# Shaping a minibinder for a response regulator

The target is a response regulator transcription factor from Parasutterella excrementihominis.

Target sequence: MSEFLDTPELQDKVIVRLVDDDKDFLRSMKLMLEMMGWKVRDFSLAQDFLQEENFKVPGCIVLDMRMPGMTGLELQRQLINDKEKALPIIFLTGHGDVESAVHTLKRGAFDFLQKPVNPLKFNKTIEEACRLSLDNFGASLEDREVIKAFTSLTPREKEI

Starting binder: NKISKLYEKFKDIFEKAMKETGDDDPDVADKFVEAFAAFVAANAKYADDDDDDDDFFDFDEDELEELMNLFIKHYKRKLKKKKKQ

Predicted starting complex, target first:
């Protein structure tokens, strides 16, 4: 479903959430992503994100690994435990925290990126995560329809 | 220095592309340059503290063009939406 949407159409349907206690970095990421066409909501505190965000809109979460109070790993744990908050998570990690980053992937994070962040890689990873999210939201409503359609596909539709 | 030259190159390429579209709004190029500069500056604090100015700021020309094309593609789409209103 989402694979047929061009990037501008995808961007109209999703929200990128940024959670990072570094307010200058947070603002710069938001501005860069908005110039690329993404809708962005930003939070400097993990608790505000948990209380205020609408998880029923598809998209992704870009999540800083180290924050005061609730860390990124603690936030991931809370999100994983709530089935209605199942958005793909992209971690941003600082210096030398590779072992923790690998741990987040084993726990189901979509990906991680190291700071300083390459804007092209950032954009590509966000697009992939958001396509997955949009497909998951569609699938939850149409699982029966998709399974039914797949079992009735002709050989022509499966070939090219 | 490298950063100043990168910003000038980005601006020159962007202005040329905007001129080809027939939209010659200089404020648009300045906005994108400012966004790029803010992103570079905010990310610089996370570069290696060992601290020579380092590979983070060493975009090759293909990467810079690709980034600019993403900005221009989005801007052109915004212009079309305004005209369709």
């Amino acid at each position: 479903m989402s694979e047929f949407l061009d990037t501008p159409e995808l961007q109209d349907k999703v929200i990128v959430r940024l959670v990072d206690d570094d307010k200058d970095f947070l603002r710069s990421m938001k501005l860069m992503l908005e110039m690329m066409g993404w809708k962005v909501r930003d939070f400097s505190l993990a608790q505000d994100f948990l209380q205020e965000e609408n998880f029923k809109v598809p998209g992704c979460i870009v999540l800083d690994m180290r924050m005061p109070g609730m860390t990124g790993l603690e936030l991931q744990r809370q999100l994983i435990n709530d089935k209605e908050k199942a958005l793909p998570i992209i971690f941003l990690t600082g210096h030398g925290d590779v072992e923790s980053a690998v741990h987040t992937l084993k726990r189901g994070a979509f990906d991680f990126l190291q700071k300083p962040v390459n804007p092209l890689k950032f954009n590509k990873t966000i697009e992939e995560a958001c396509r997955l999210s949009l497909d998951n939201f569609g699938a939850s409503l149409e699982d029966r329809e998709v399974i039914k359609a797949f079992t009735s596909l002709t050989p022509r539709e499966k070939e090219i | 220095n490298k950063i100043s030259k990168l910003y000038e190159k980005f601006k020159d390429i962007f202005e040329k592309a905007m001129k080809e579209t027939g939209d010659d709004d200089p404020d648009v190029a300045d906005k994108f340059v400012e966004a790029f500069a803010a992103f570079v500056a905010a990310n610089a604090k996370y570069a290696d503290d060992d601290d020579d100015d380092d590979d983070f700021f060493d975009f090759d020309e293909d990467e810079l063009e690709e980034l600019m094309n993403l900005f221009i593609k989005h801007y052109k789409r915004k212009l079309k939406k305004k005209k369709k209103q």

All structures and binding outcomes here are computed predictions, not measurements.

## The binder's second helix and adjoining loop

Problem: Does changing binder phenylalanine 36 to leucine make a weaker or stronger partner?

Solution: Neither, by prediction, so the starting binder remains the working design. Either side chain touches target Met32, suggesting this contact needs no aromatic ring.

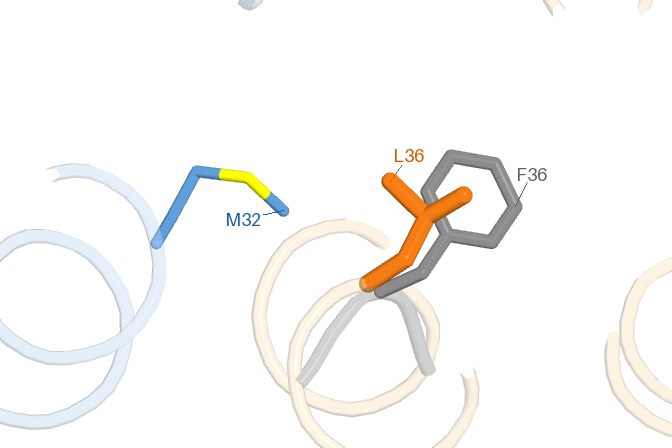
Phenylalanine 36 (gray) to leucine (orange), with target Met32 (blue). Each close-up shows one of several predicted models, with close polar atoms joined by dashes; the discussion ignores those that don't recur across predictions.

Problem: Does a variant with alanine 42, alanine 47 and phenylalanine 56 all changed to leucine outperform the working design?

Solution: No, it is predicted to underperform. Leu42 reaches target Ser28, but binder Asn43 loses target Phe25, and binder Tyr46 loses its backbone hydrogen bond to target His95. Added bulk may unsettle these neighbors.

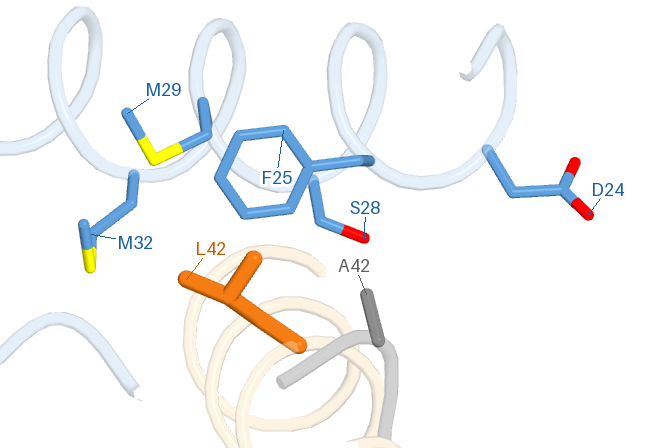
Alanine 42 to leucine, with target Phe25 and Ser28.

Problem: True or false: phenylalanine 56 to methionine, glutamate 66 to glutamine and leucine 70 to aspartate together improve binding.

Solution: False; modelled binding worsens. Gln66 leaves target Leu120, and binder Phe71 loses target Met32 and Met36. Aspartate's charge may suit this oily patch poorly, though no change is isolated.

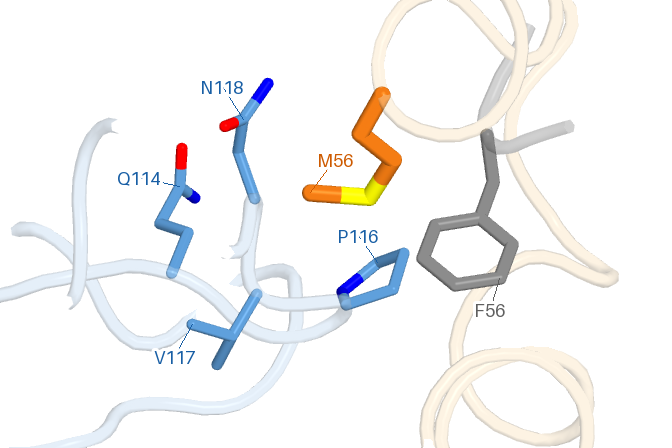
Phenylalanine 56 to methionine, with target Pro116 and Val117.

Problem: Might changing lysine 45 to histidine weaken binding?

Solution: No, similar binding is expected. The salt bridge to target Asp22 disappears, so it probably contributes little.

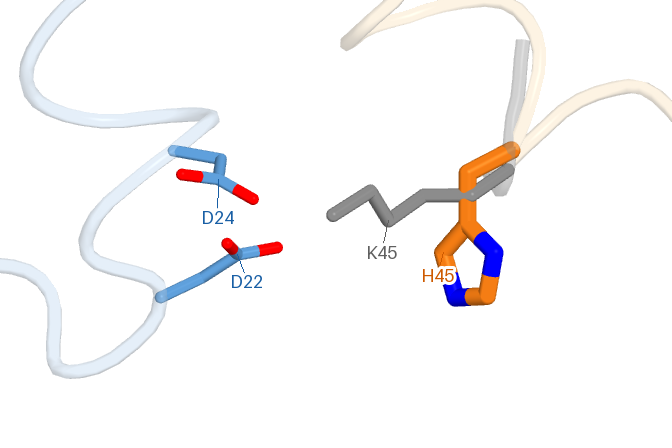
Lysine 45 to histidine, with target Asp22 and Asp24.

Problem: Can you tell me whether binding gets worse or better on changing phenylalanine 56 to valine?

Solution: Neither, the prediction says. Valine still meets target Pro116, and binder Phe57 joins it there, perhaps compensating for the missing ring.

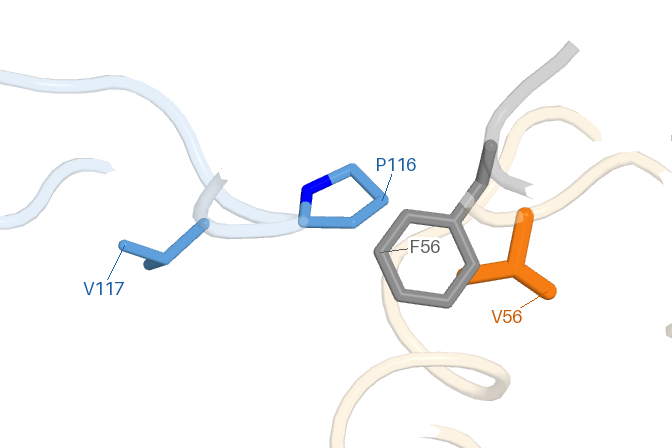
Phenylalanine 56 to valine, with target Pro116 and Val117.

Problem: Would you call tyrosine 46 to leucine a gain or a loss?

Solution: A predicted loss. Leucine stays against target Phe25 and Lys115 but gives up Pro116, the hydrogen bond to Asp22 and the backbone bond to His95. Losing these together plausibly explains the cost.

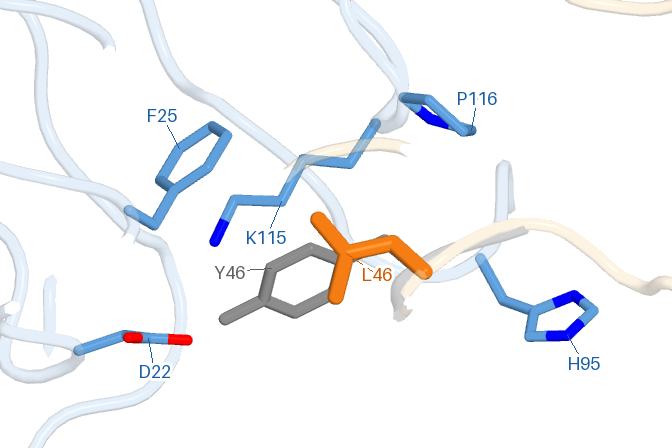
Tyrosine 46 to leucine, with target Asp22, His95 and Pro116.

## Around the target's methionines

Problem: Do phenylalanine 36 to methionine, phenylalanine 39 to arginine and arginine 77 to tyrosine make a weaker or stronger partner?

Solution: Far weaker, as modelled. Phe39 nestles among target Met29, Met32, Val117 and Pro119; Arg39 meets Leu31 instead, and the binder shifts position. The cost of burying a charge is a likely cause, although the other changes may contribute.

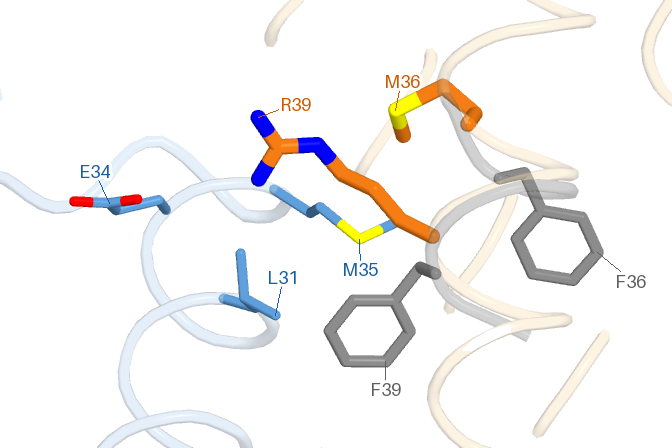
Phenylalanine 39 to arginine and phenylalanine 36 to methionine, with target Leu31 and Met35, the old binder overlaid on the new pose.

Problem: Does combining alanine 35 to tryptophan, glutamate 66 to glutamine and leucine 70 to isoleucine beat the working design?

Solution: No, their computed binding is alike. Trp35 extends beyond target Leu31 to Met32 and Met35, but binder Phe32 loses target Met35 and binder Phe39 loses target Val117. Gains and losses may cancel.

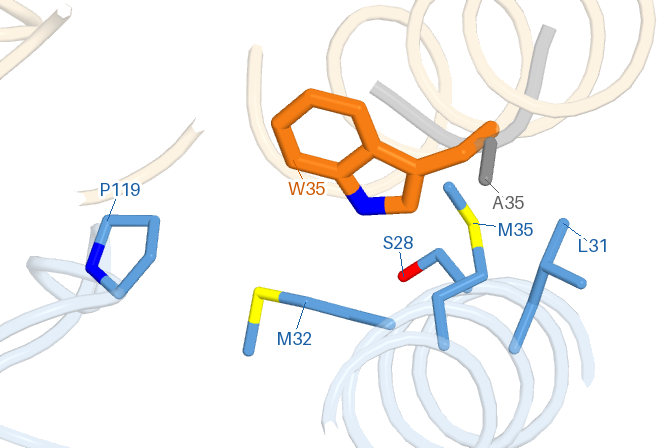
Alanine 35 to tryptophan, with target Leu31, Met32 and Met35.

Problem: True or false: alanine 47 to valine, glutamate 66 to alanine and leucine 67 to glutamate together strengthen binding.

Solution: False; weaker binding is predicted. Val47 settles against target Pro116, but Ala66 loses target Leu120 and Glu67 loses target Pro119. A charge facing nonpolar surface is again a suspect.

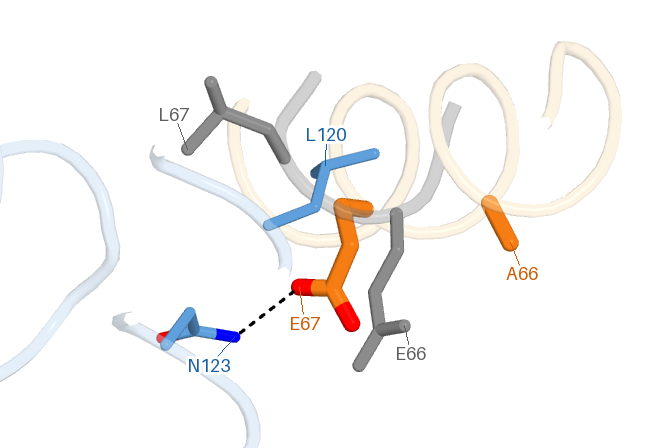
Leucine 67 to glutamate and glutamate 66 to alanine, with target Leu120 and Asn123, the old binder overlaid on the new pose.

Problem: Might a variant with phenylalanine 32 to methionine, leucine 70 to glycine and lysine 73 to phenylalanine bind more poorly?

Solution: No, comparable binding is expected. Met32 of the binder only grazes target Met35, but Phe73 keeps target Pro8, and binder Leu67 gains target Met36, possibly compensating.

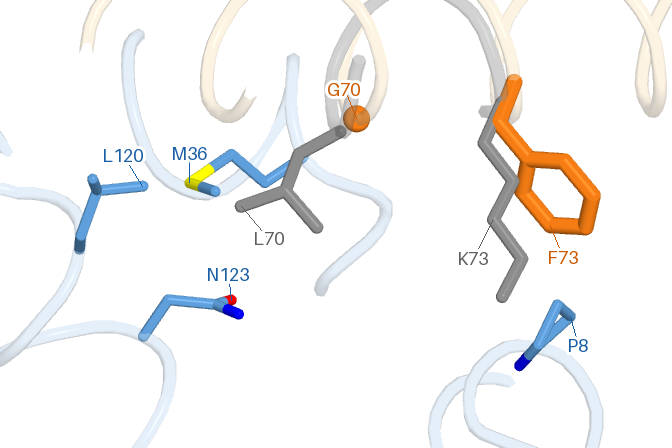
Leucine 70 to glycine and lysine 73 to phenylalanine, with target Pro8 and Met36.

Problem: Can you say whether binding gets worse or better on changing phenylalanine 39 to tyrosine?

Solution: Better, by prediction, and this becomes the working design. The ring keeps its nonpolar neighbors, adds target Ser28 and hydrogen-bonds to the backbone of target Val117. The hydroxyl seems to supply a polar anchor without sacrificing fit.

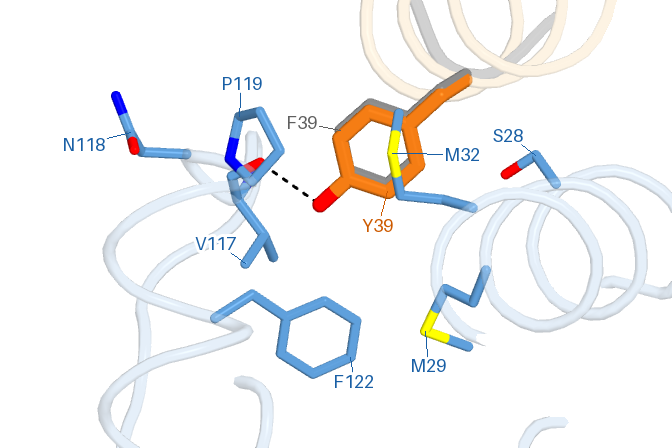
Phenylalanine 39 to tyrosine, with target Ser28, Met32 and Val117.

## The flanks of the interface

Problem: In your view, are asparagine 1 to serine, alanine 38 to phenylalanine, glutamate 65 to aspartate and lysine 73 to arginine together a gain or a loss?

Solution: A predicted gain, and all are carried forward. Where alanine only brushes target Ser28, Phe38 lies against both it and Arg27. Arg73 adds target Thr7 to its Pro8 contact. Binder positions 1 and 65 make no lasting contact, so the other changes are likelier contributors.

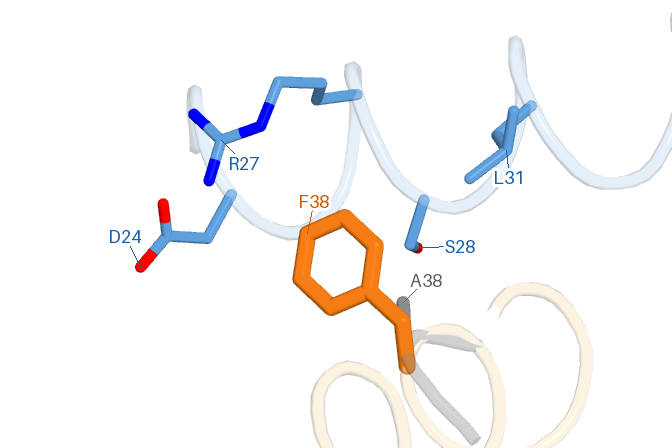
Alanine 38 to phenylalanine, with target Arg27 and Ser28.

Problem: Do phenylalanine 32 to tyrosine, phenylalanine 57 to leucine and phenylalanine 71 to isoleucine make a weaker or stronger partner?

Solution: Stronger, as computed, and all are kept. Tyr32 holds target Met35, Leu57 stays clear, and Ile71 gives up target Met32 and Met36, while binder Leu67 picks up that Met32. These contacts do not readily explain the improvement.

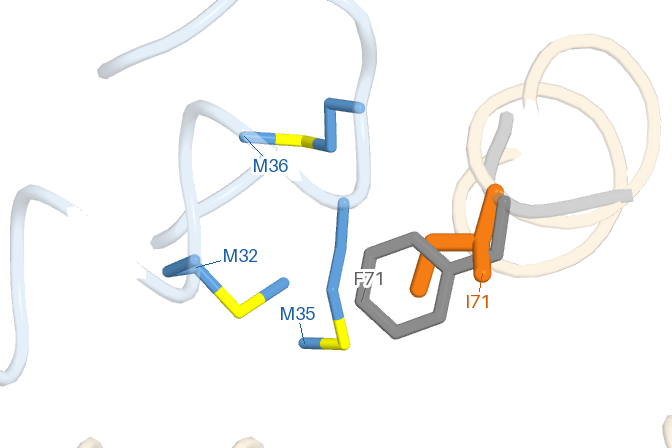
Phenylalanine 71 to isoleucine, with target Met32, Met35 and Met36.

Problem: Does the leucine 70 to isoleucine variant outperform the working design?

Solution: No, they are predicted to tie, so leucine stays. Isoleucine loses target Asn123 but preserves the hydrophobic contact with Met36.

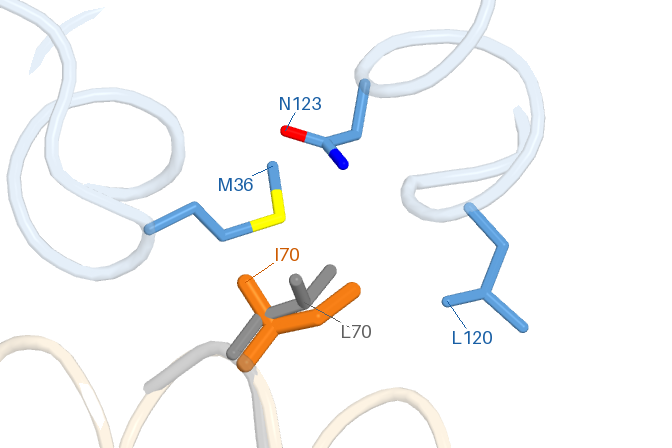
Leucine 70 to isoleucine, with target Met36 and Asn123.

## Around target Phe25 and Val117

Problem: True or false: tyrosine 32 to tryptophan, alanine 42 to tyrosine and asparagine 43 to arginine together improve binding.

Solution: False; predicted binding is far worse. The variant cannot be placed reliably, so its contacts are unknown. In the working design, Ala42 and Asn43 sit against target Phe25, where much larger side chains may not fit.

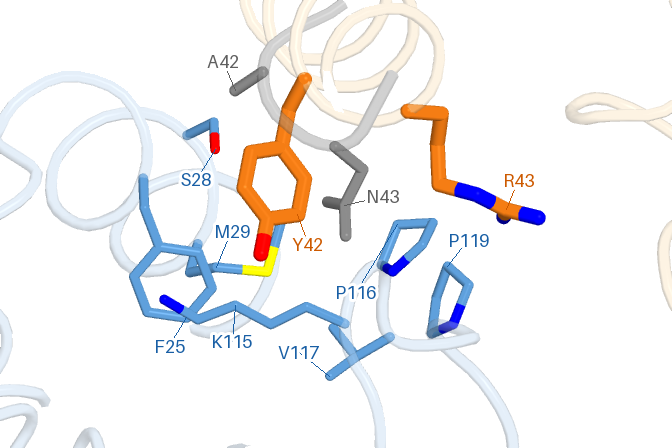
Alanine 42 to tyrosine and asparagine 43 to arginine, with target Phe25 and Val117.

Problem: Might tyrosine 32 to serine, phenylalanine 38 to glutamate and tyrosine 39 to histidine together weaken binding?

Solution: Yes, much poorer binding is expected. His39 keeps the bond to target Val117 but loses Ser28, and Ser32 scarcely reaches target Met35. Glu38 trades broad contact along the target helix for a salt bridge to its Arg27. Polar links apparently cannot replace the lost packing.

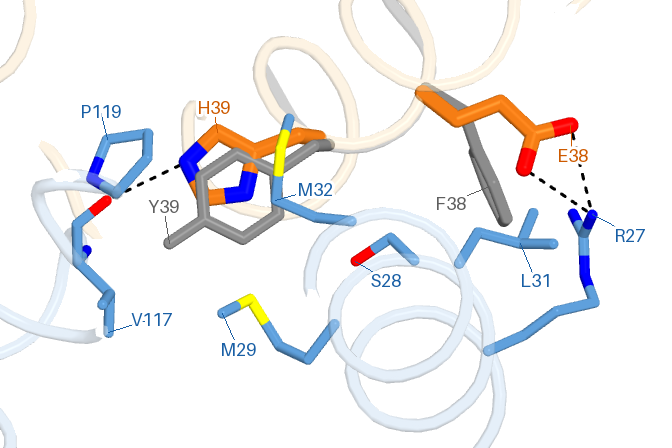
Tyrosine 39 to histidine and phenylalanine 38 to glutamate, with target Arg27 and Val117.

Problem: Can you tell me whether binding gets worse or better with alanine 42 to valine, asparagine 43 to glutamine and glutamate 63 to aspartate?

Solution: Better, as modelled, and all enter the working design. Val42 adds target Asp24 and Ser28 to Phe25. Gln43 now rests against target Val117 while keeping the bond to its backbone, and Asp63 retains target Leu120. Binder Leu57 and Asp58 gain backbone hydrogen bonds to target Asn118, although binder Tyr46 loses its bond to target Asp22. Modest growth may improve the fit.

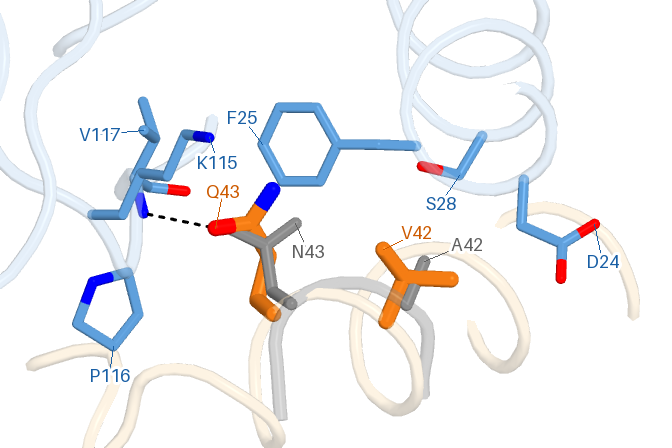
Asparagine 43 to glutamine and alanine 42 to valine, with target Phe25, Ser28 and Val117.

Problem: Would you judge aspartate 12 to lysine, tyrosine 46 to alanine, leucine 70 to isoleucine and lysine 81 to glutamate together a gain or a loss?

Solution: A predicted wash, so none is kept. Ile70 retains target Met36, and binder positions 12 and 81 hardly participate. Ala46 keeps target Lys115 but loses Phe25 and Pro116. Leucine here was costly earlier; perhaps tyrosine matters less with its hydrogen bonds already gone, or the accompanying changes compensate.

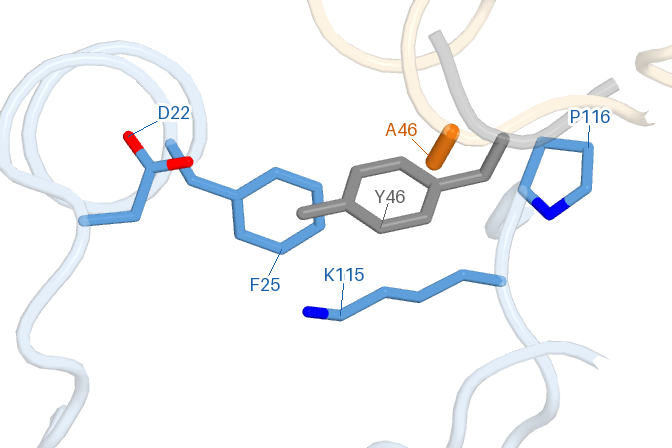
Tyrosine 46 to alanine, with target Phe25, Lys115 and Pro116.

## The whole interface

The best design is the working design that gained Val42, Gln43 and Asp63. It is predicted to bind far better than the start, through a confidently modelled interface.

Final binder: SKISKLYEKFKDIFEKAMKETGDDDPDVADKYVEAFAFYVAVQAKYADDDDDDDDFLDFDEDDLDELMNLIIRHYKRKLKKKKKQ

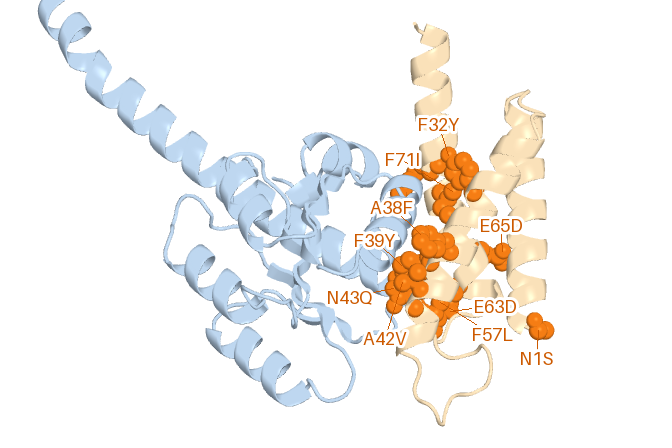
The final complex, with the target pale blue, the binder pale orange and changed side chains as orange spheres.

The predictions favor tyrosine at binder position 39, its ring among target Met29, Met32 and Pro119 and its hydroxyl toward the Val117 backbone. From combined changes, they also favor an aromatic at 38, a compact hydrophobic residue at 42 and an amide at 43. Nonpolar side chains at 36, 67 and 71 cover the target's methionines, while 45 and 56 tolerate some variation and the need for tyrosine at 46 seems to depend on context.

They disfavor variants that put charges at binder positions 39, 67 or 70, crowd 42 and 43 with bulky residues, or swap the large rings at 32, 38 and 39 together for smaller polar side chains.